# Fitting a minibinder to a bacterial D-xylose-binding protein

A valine sat midway along a strand of the target, a bacterial D-xylose-binding periplasmic protein, with a 71-residue minibinder gathered around it. One binder strand paired with that strand, backbone to backbone, while the binder's first helix lay across the neighboring sheet. All structures and binding effects here were computed, so experiments might tell a different story.

Target sequence: MAGYRENALKIMENALTANNNKIDAVVASNDATAGGAIQALSAQGLSGKVAISGQDADLAGIKRIAAGTQTMTVYKPITLLANTAAEIAVELGNGQEPKADTTLNNGLKDVPSRLLTPIDVNKNNIKDTVVKDGFHKESEL

Starting binder: QSFREIIARIILRQLMNLLKALGKDIGASEKELKELLKKLREKYEELFKKSGYVEGFEIEREKFRILIIPP

The predicted pose of the binder on its target:
Amino acid sequence: MAGYRENALKIMENALTANNNKIDAVVASNDATAGGAIQALSAQGLSGKVAISGQDADLAGIKRIAAGTQTMTVYKPITLLANTAAEIAVELGNGQEPKADTTLNNGLKDVPSRLLTPIDVNKNNIKDTVVKDGFHKESEL
Amino acid sequence: QSFREIIARIILRQLMNLLKALGKDIGASEKELKELLKKLREKYEELFKKSGYVEGFEIEREKFRILIIPP
């Protein structure tokens, strides 16, 4: 994580120099990478003028999308399997192991979780996606 | 599904969103999409050997210069 921003900054700087600042869009693999690239774009007065992607829907990325400096991110919603306790009890009663993609700590214990279909997030659907799901608070944006 | 295929699909998803935001819906045919996926898979090794990769796209006679920054 710590290296992604710094590497992206250098990559973006080098690409801008090599191409006389003529880059139309940046596919950044995640929001940390996008942040590093946007820092380089801003130093050239290009922040908000170059379309740039991200992934993870982290708070900094969502703030950049709201401000217009990042174009989109990919949000991977997660459903806690604890909200389906009846389904888990049935599976265990049948001798089956519940299916989970990962675990999340809910403040008390690690809870099995299931990843949902990824969602593309842009300025037009922040409230209907990451805010509606409680992944981020509207007051934090 | 190989790691290369997963990365190529993520890059393609992000790219399509950016082109749409630029006012270009590529409307890529299945053939054009498959060719782009093949090109991205072939460039995977080069991406990790270099500090990023600039790819040119031409859509409806308009050229776009796109930087791809790997994970």

Variant 1. Predicted affinity went down with Q14E and I68V. On the binder's first helix, Gln14 had hydrogen-bonded to target Ser53 and the backbone of Ala28 and Gly54. Glutamate, whose side chain cannot donate such bonds, only grazed them. On the pairing strand, valine made lighter contact with target Val27 than isoleucine had.

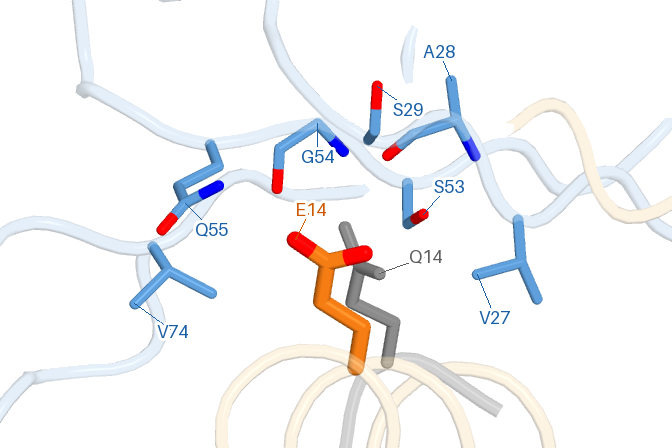
Q14E near target Ala28, Ser53 and Gly54, with the old side chain gray, the new one orange and target residues blue. The close-ups each come from a single predicted structure, whose polar contacts are dashed; some don't hold up in repeat predictions, and the text doesn't count them.

Variant 2. L18D and K63M together hurt predicted binding. The binder's helical Leu18 had covered a largely greasy patch including target Ala25, Val27, Ala51 and Ile52. Aspartate held only target Thr71, and the binder shifted, suggesting that a charge suited the patch poorly. Binder loop position 63 merely brushed target Asp24 either way.

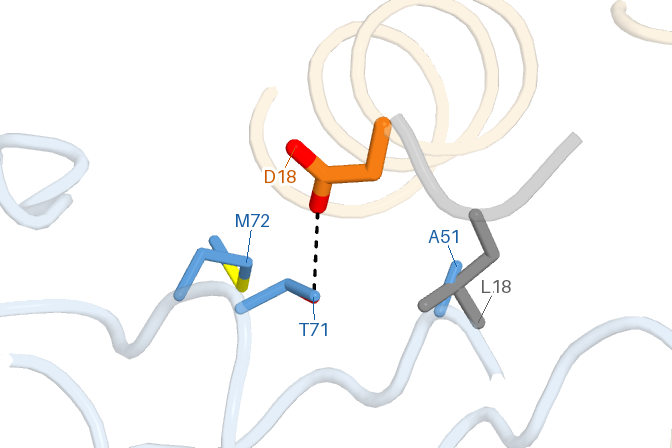
L18D near target Ala51, Thr71 and Met72, with the old binder laid onto the new pose.

Variant 3. By the model's reckoning, L67T made a weaker binder than the starting design. From the pairing strand, Leu67 had nestled against target Ile11, Met12, Ala15 and Val26. Threonine preserved the backbone hydrogen bonds but lost those side-chain contacts, probably because it was too short to reach.

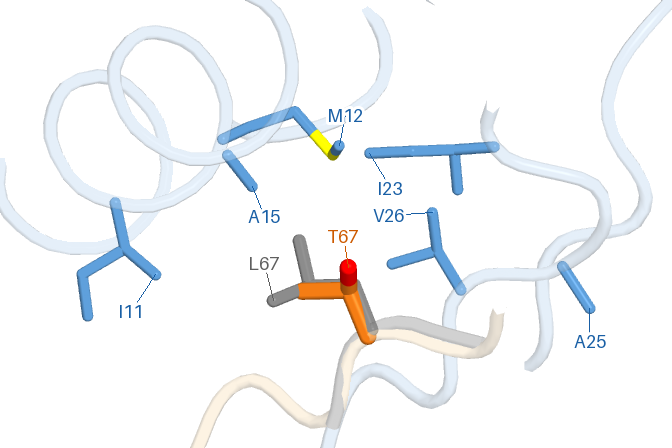
L67T facing target Ile11, Met12, Ala15 and Val26.

Variant 4. The computed affinity conferred by N17T and R65L trailed that of the starting design. On the binder's helix, Thr17 kept the hydrogen bond to target Asp120 but fitted less closely. On its strand, Leu65 kept the backbone bonds to target Asp24 but lost arginine's contact with Asn19 and Ile23. Either loss could have mattered.

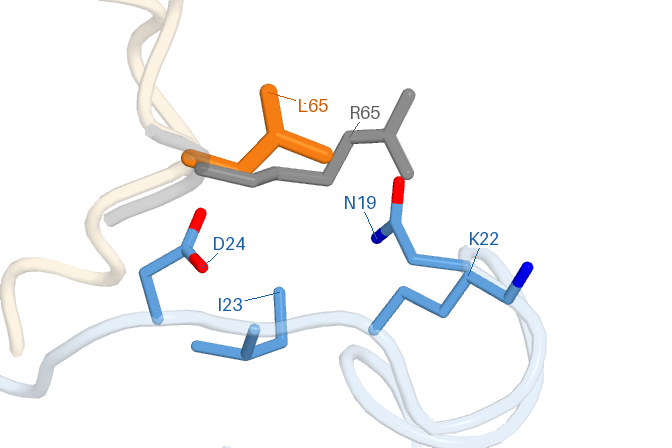
R65L beside target Asn19, Ile23 and Asp24.

Variant 5. With L40M and L67F, predicted affinity rose, and both swaps were carried forward. The binder's Phe67 retained target Ile11, Met12 and Ala15 and traded Val26 for Ile23, a plausible fit for a broad ring in a hydrophobic hollow. Position 40, on the binder's second helix, had no lasting target contact, though an indirect contribution remained possible.

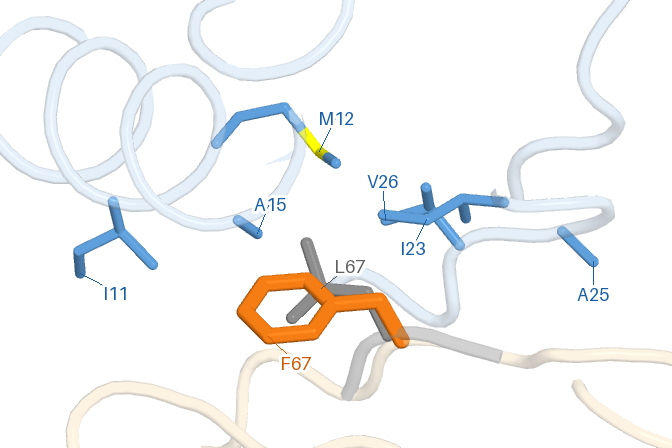
L67F among target Ile11, Met12, Ala15 and Ile23.

Variant 6. I69D proved harmful to modelled binding. At the end of the binder's pairing strand, Ile69 had rested against target Ile11, Val26 and Thr33. Aspartate gave up those contacts and the backbone pairing with target Ser29. A carboxylate was probably a poor match for such nonpolar surroundings.

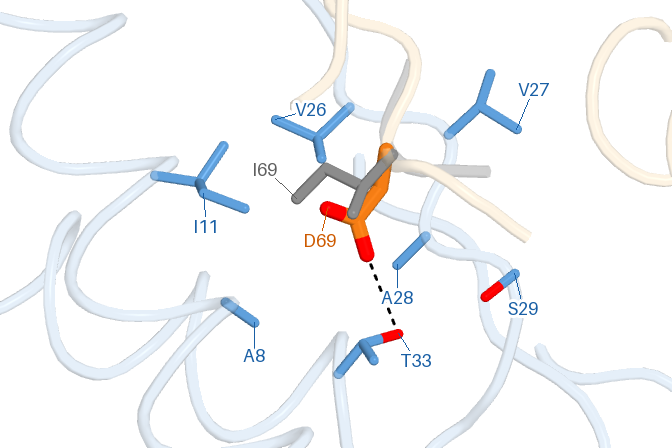
I69D near target Ile11, Val26, Ser29 and Thr33.

Variant 7. The model rated I11V with L15V far weaker than the best design so far. Both swaps shortened binder helix side chains facing target Val27. Position 11 loosened its contact, while position 15 had only skimmed it anyway. That small change hardly explained so large a drop, though valine's poor fit in helices may have contributed.

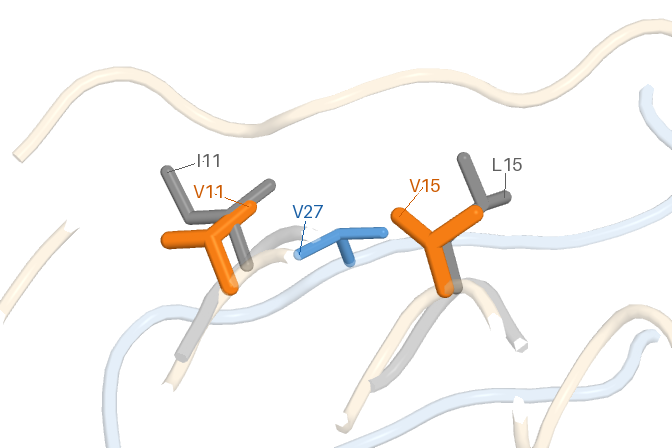
L15V and I11V facing target Val27.

Variant 8. Predicted affinity with E45I and I68V fell far short of the best design so far. Binder position 68 still leaned on target Val27, and position 45, on the second helix, made no sustained target contact before or after. Elsewhere, the binder's Glu55 lost touch with target Ile11, and its Glu58 with target Asn19.

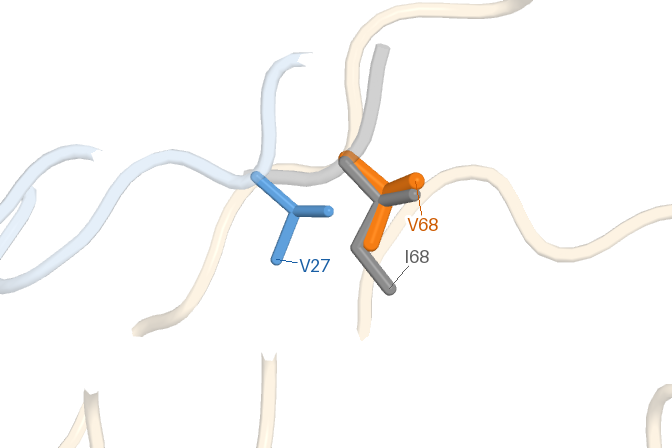
I68V beside target Val27.

Variant 9. Predicted affinity went up with I68V alone, and the swap was kept. Both side chains met target Val27, so the contacts offered no clear reason for the gain. The comparison did implicate E45I in the previous drop and, less directly, cast suspicion on Q14E in variant 1.

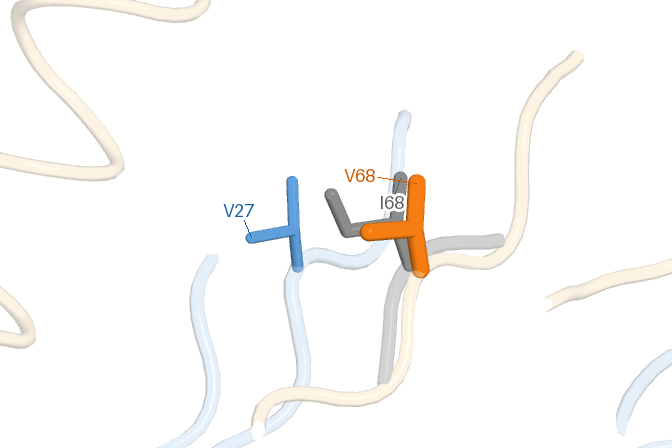
I68V and its target neighbor Val27.

Variant 10. I69F and P71Y neither helped nor hurt computed binding appreciably, and were not retained. The binder's Phe69 spread onto target Ala8, Met12, Ala28 and Ala37 but lost its backbone bonds to Ser29. At the binder's tip, Tyr71 replaced proline's contact with that serine with a backbone hydrogen bond. Gains and losses may have cancelled.

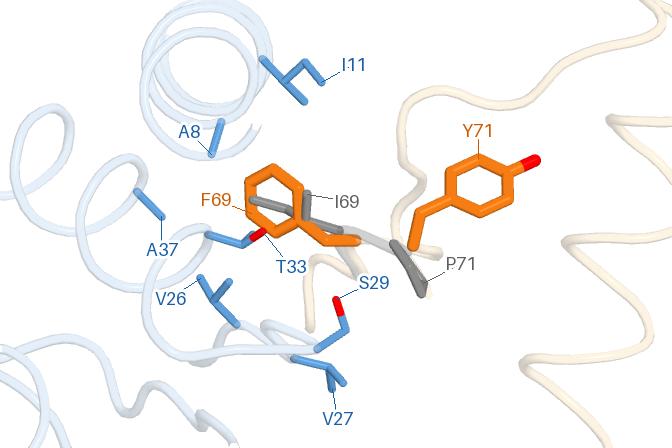
I69F and P71Y near target Ile11, Val26, Ser29, Thr33 and Ala37.

Variant 11. In the model's estimate, P70A with P71D bound about as well as the best design so far, which stayed in place. In the binder's tail, Ala70 lost a faint contact with target Ser29, while Asp71 hydrogen-bonded to Ser29 and Thr33. The tail seemed to accept polar chemistry without profiting from it.

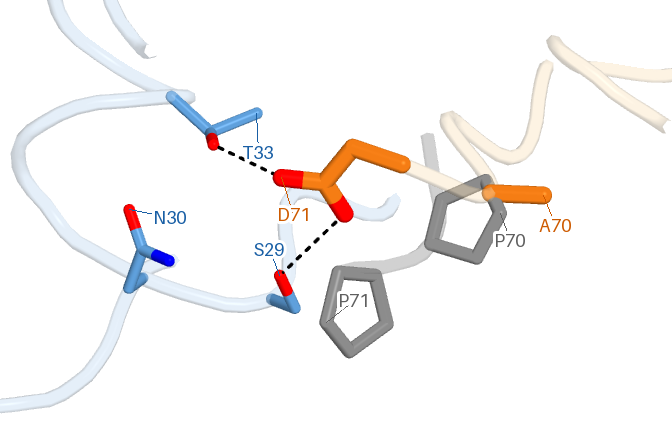
P71D and P70A near target Ser29, Asn30 and Thr33.

Variant 12. The affinity predicted for V68L lagged far behind that of the best design so far. Leucine still touched target Val27, so no lost contact explained it. Valine and isoleucine both branch next to the backbone and favor strands, which may be why they served this binder position better.

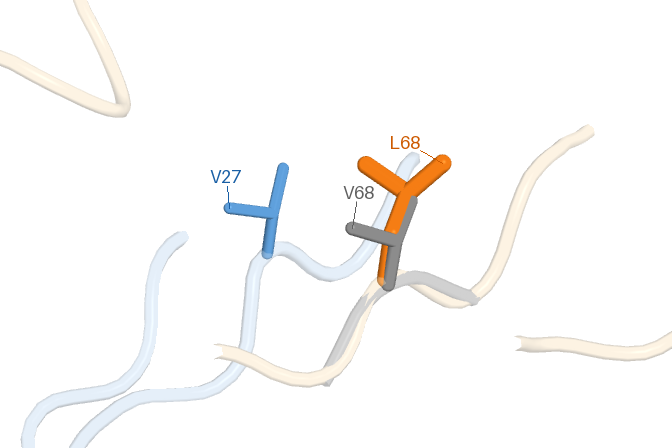
V68L against target Val27.

Variant 13. Predicted affinity dropped sharply with R65N and P71W. The binder's Arg65 had lain along target Asn19 and hydrogen-bonded to it, whereas the shorter asparagine bonded to the backbone of target Lys22. Its Trp71 touched target Ser29, as proline had. Losing Asn19 echoed variant 4, but neither variant isolated the arginine.

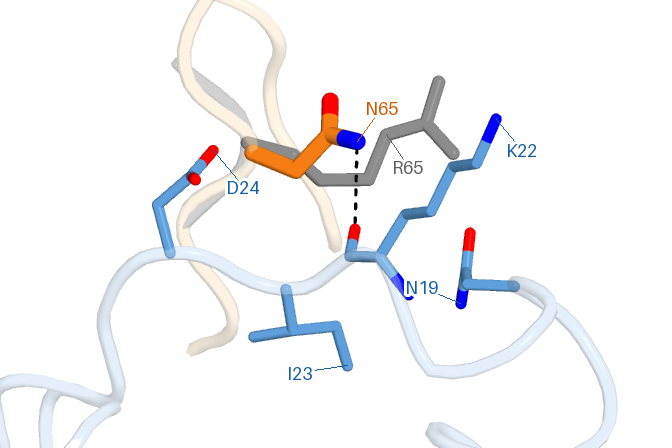
R65N near target Asn19, Lys22 and Asp24.

Variant 14. The pair I10L and L18F hurt modelled binding. On the binder's helix, position 10 left target Gln55 and Val74 for Pro118. Phe18 kept most of leucine's partners, dropping target Ala25 and adding Thr71 and Met72. Its wider reach brought no net benefit in this combination.

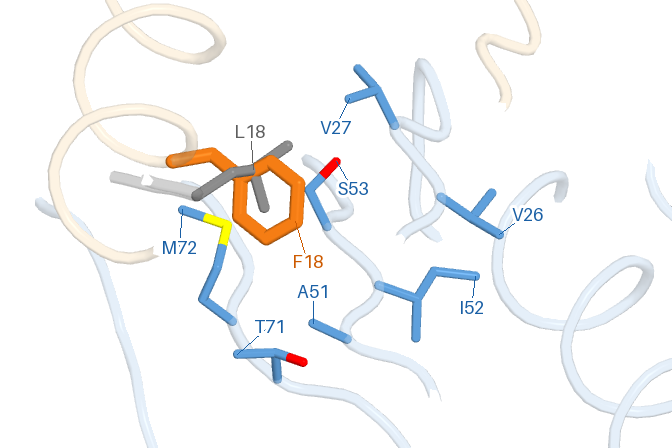
L18F near target Val27, Ile52, Thr71 and Met72, with the old binder laid onto the new pose.

Variant 15. The model judged L15R a weaker binder than the best design so far. Arginine pressed more closely on target Val27 than leucine had, but presumably brought an unpartnered charge to a nonpolar spot. The binder's Pro71 also slipped away from target Ser29.

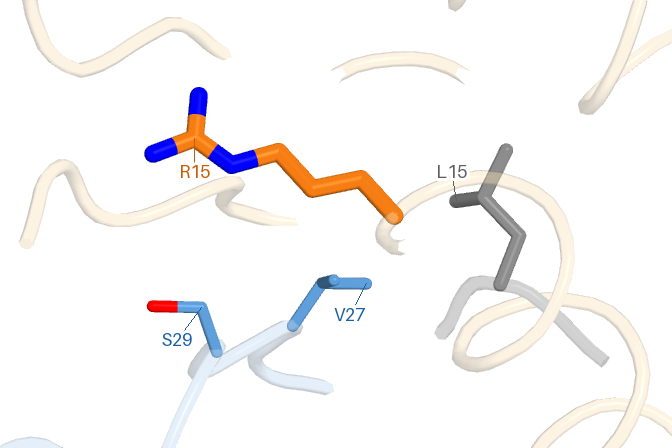
L15R near target Val27 and Ser29, with the old binder laid onto the new pose.

Variant 16. The computed affinity of I10M trailed that of the best design so far. Methionine met the same target residues as isoleucine, Gln55 and Val74, leaving the decline unexplained by contacts. One possibility was that the more flexible side chain cost more to hold still.

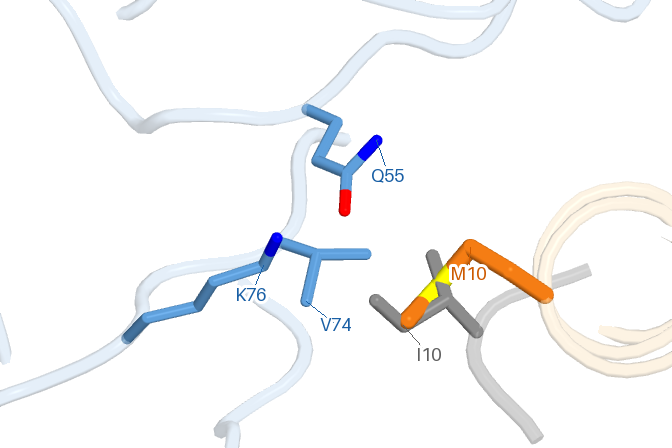
I10M beside target Gln55, Val74 and Lys76.

Variant 17. Predicted affinity fell steeply with R13E and Q14N. The binder's Arg13 had formed a salt bridge with target Asp120 and a hydrogen bond to the backbone of Pro118. Glutamate, likely repelled by the aspartate, kept neither. The binder's shorter Asn14 lost the bonds to target Ala28 and Gly54, and the pose shifted.

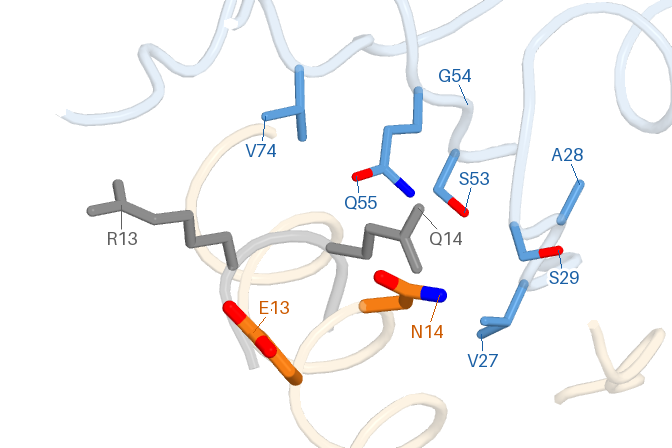
Q14N and R13E, with target Ala28, Ser53 and Gly54 among the residues drawn.

Variant 18. L18M and G56P helped predicted binding, and both were adopted. The binder's Met18 kept target Val27 and Ser53 but exchanged Ala25, Ala51 and Ile52 for Ser29 and Gln55. In a binder loop, Pro56 settled against target Ile11, which glycine had only grazed, and may also have stiffened that loop. The credit could not be divided.

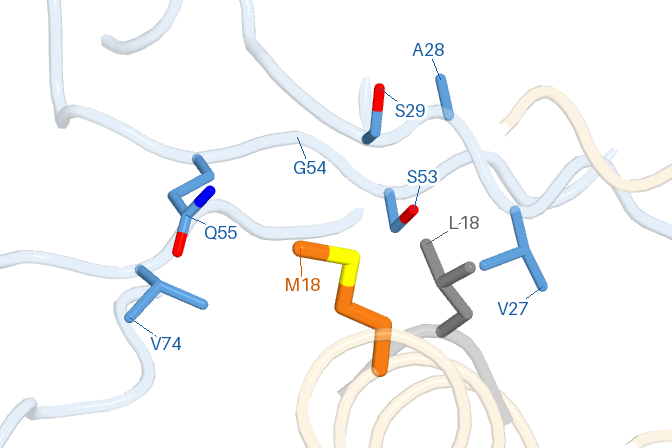
L18M near target Val27, Ser29, Ser53 and Gln55, with the old binder laid onto the new pose.

Variant 19. By the model's reckoning, Q14D with F67R roughly matched the best design so far, so neither was kept. The binder's Gln14 by now only brushed target Gln55 and Lys76, and aspartate made a salt bridge with that lysine. Its Arg67 lost target Ile11 and Met12 but still reached Ala15 and Ile23. The new bridge may have offset the lost packing.

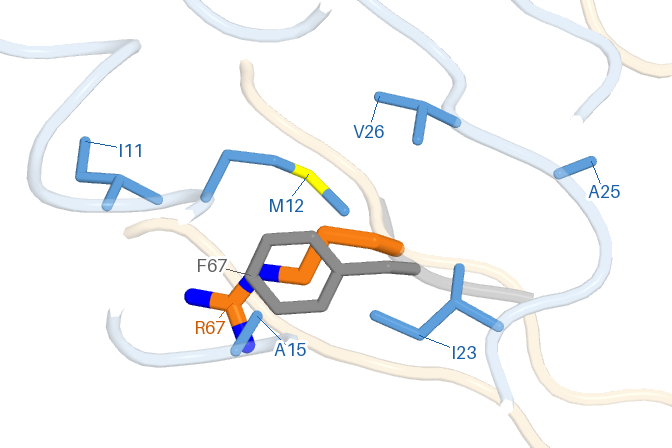
F67R near target Ile11, Met12, Ala15 and Ile23.

The best design overall was variant 18, carrying L18M, L40M, G56P, L67F and I68V. It was predicted to bind far better than the start, with a confidently modelled interface.

Final binder: QSFREIIARIILRQLMNMLKALGKDIGASEKELKELLKKMREKYEELFKKSGYVEPFEIEREKFRIFVIPP

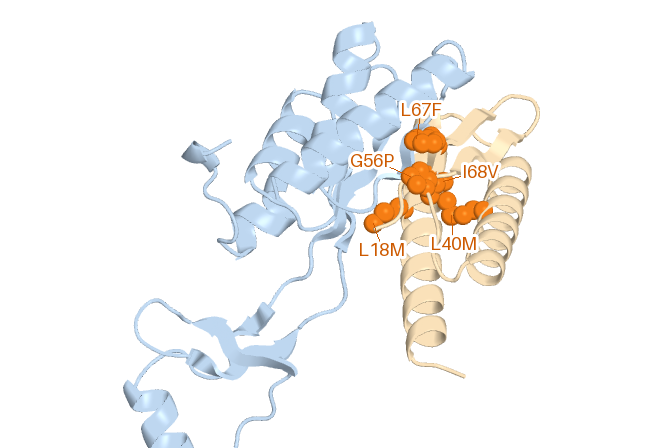
The final complex, with the target pale blue, the binder pale orange and side chains changed from the start as orange spheres.

The predictions favored a binder strand paired along target Asp24 to Ser29, with side chains suited to each face. Toward the target's Ile11 helix, binder position 67 did well with phenylalanine and position 69 with a sizeable hydrophobic residue. Arginine at 65 reached target Asn19, and proline at 56 touched Ile11. On the other face, target Val27 was best met by valine at 68, surrounded in the final model by the binder's Leu15, Met18, Leu19 and Met40, while its Leu22 covered target Ala51 and Ile52.

The clearest things to avoid were threonine at binder position 67, aspartate at 69, leucine at 68, arginine at 15 and methionine at 10. Paired swaps also argued against isoleucine at 45, acids at 13 or 18, and shorter side chains at 11 and 15. The binder's tail was more forgiving, but overall the model preferred intact strand pairing with well-fitted nonpolar side chains on both sides.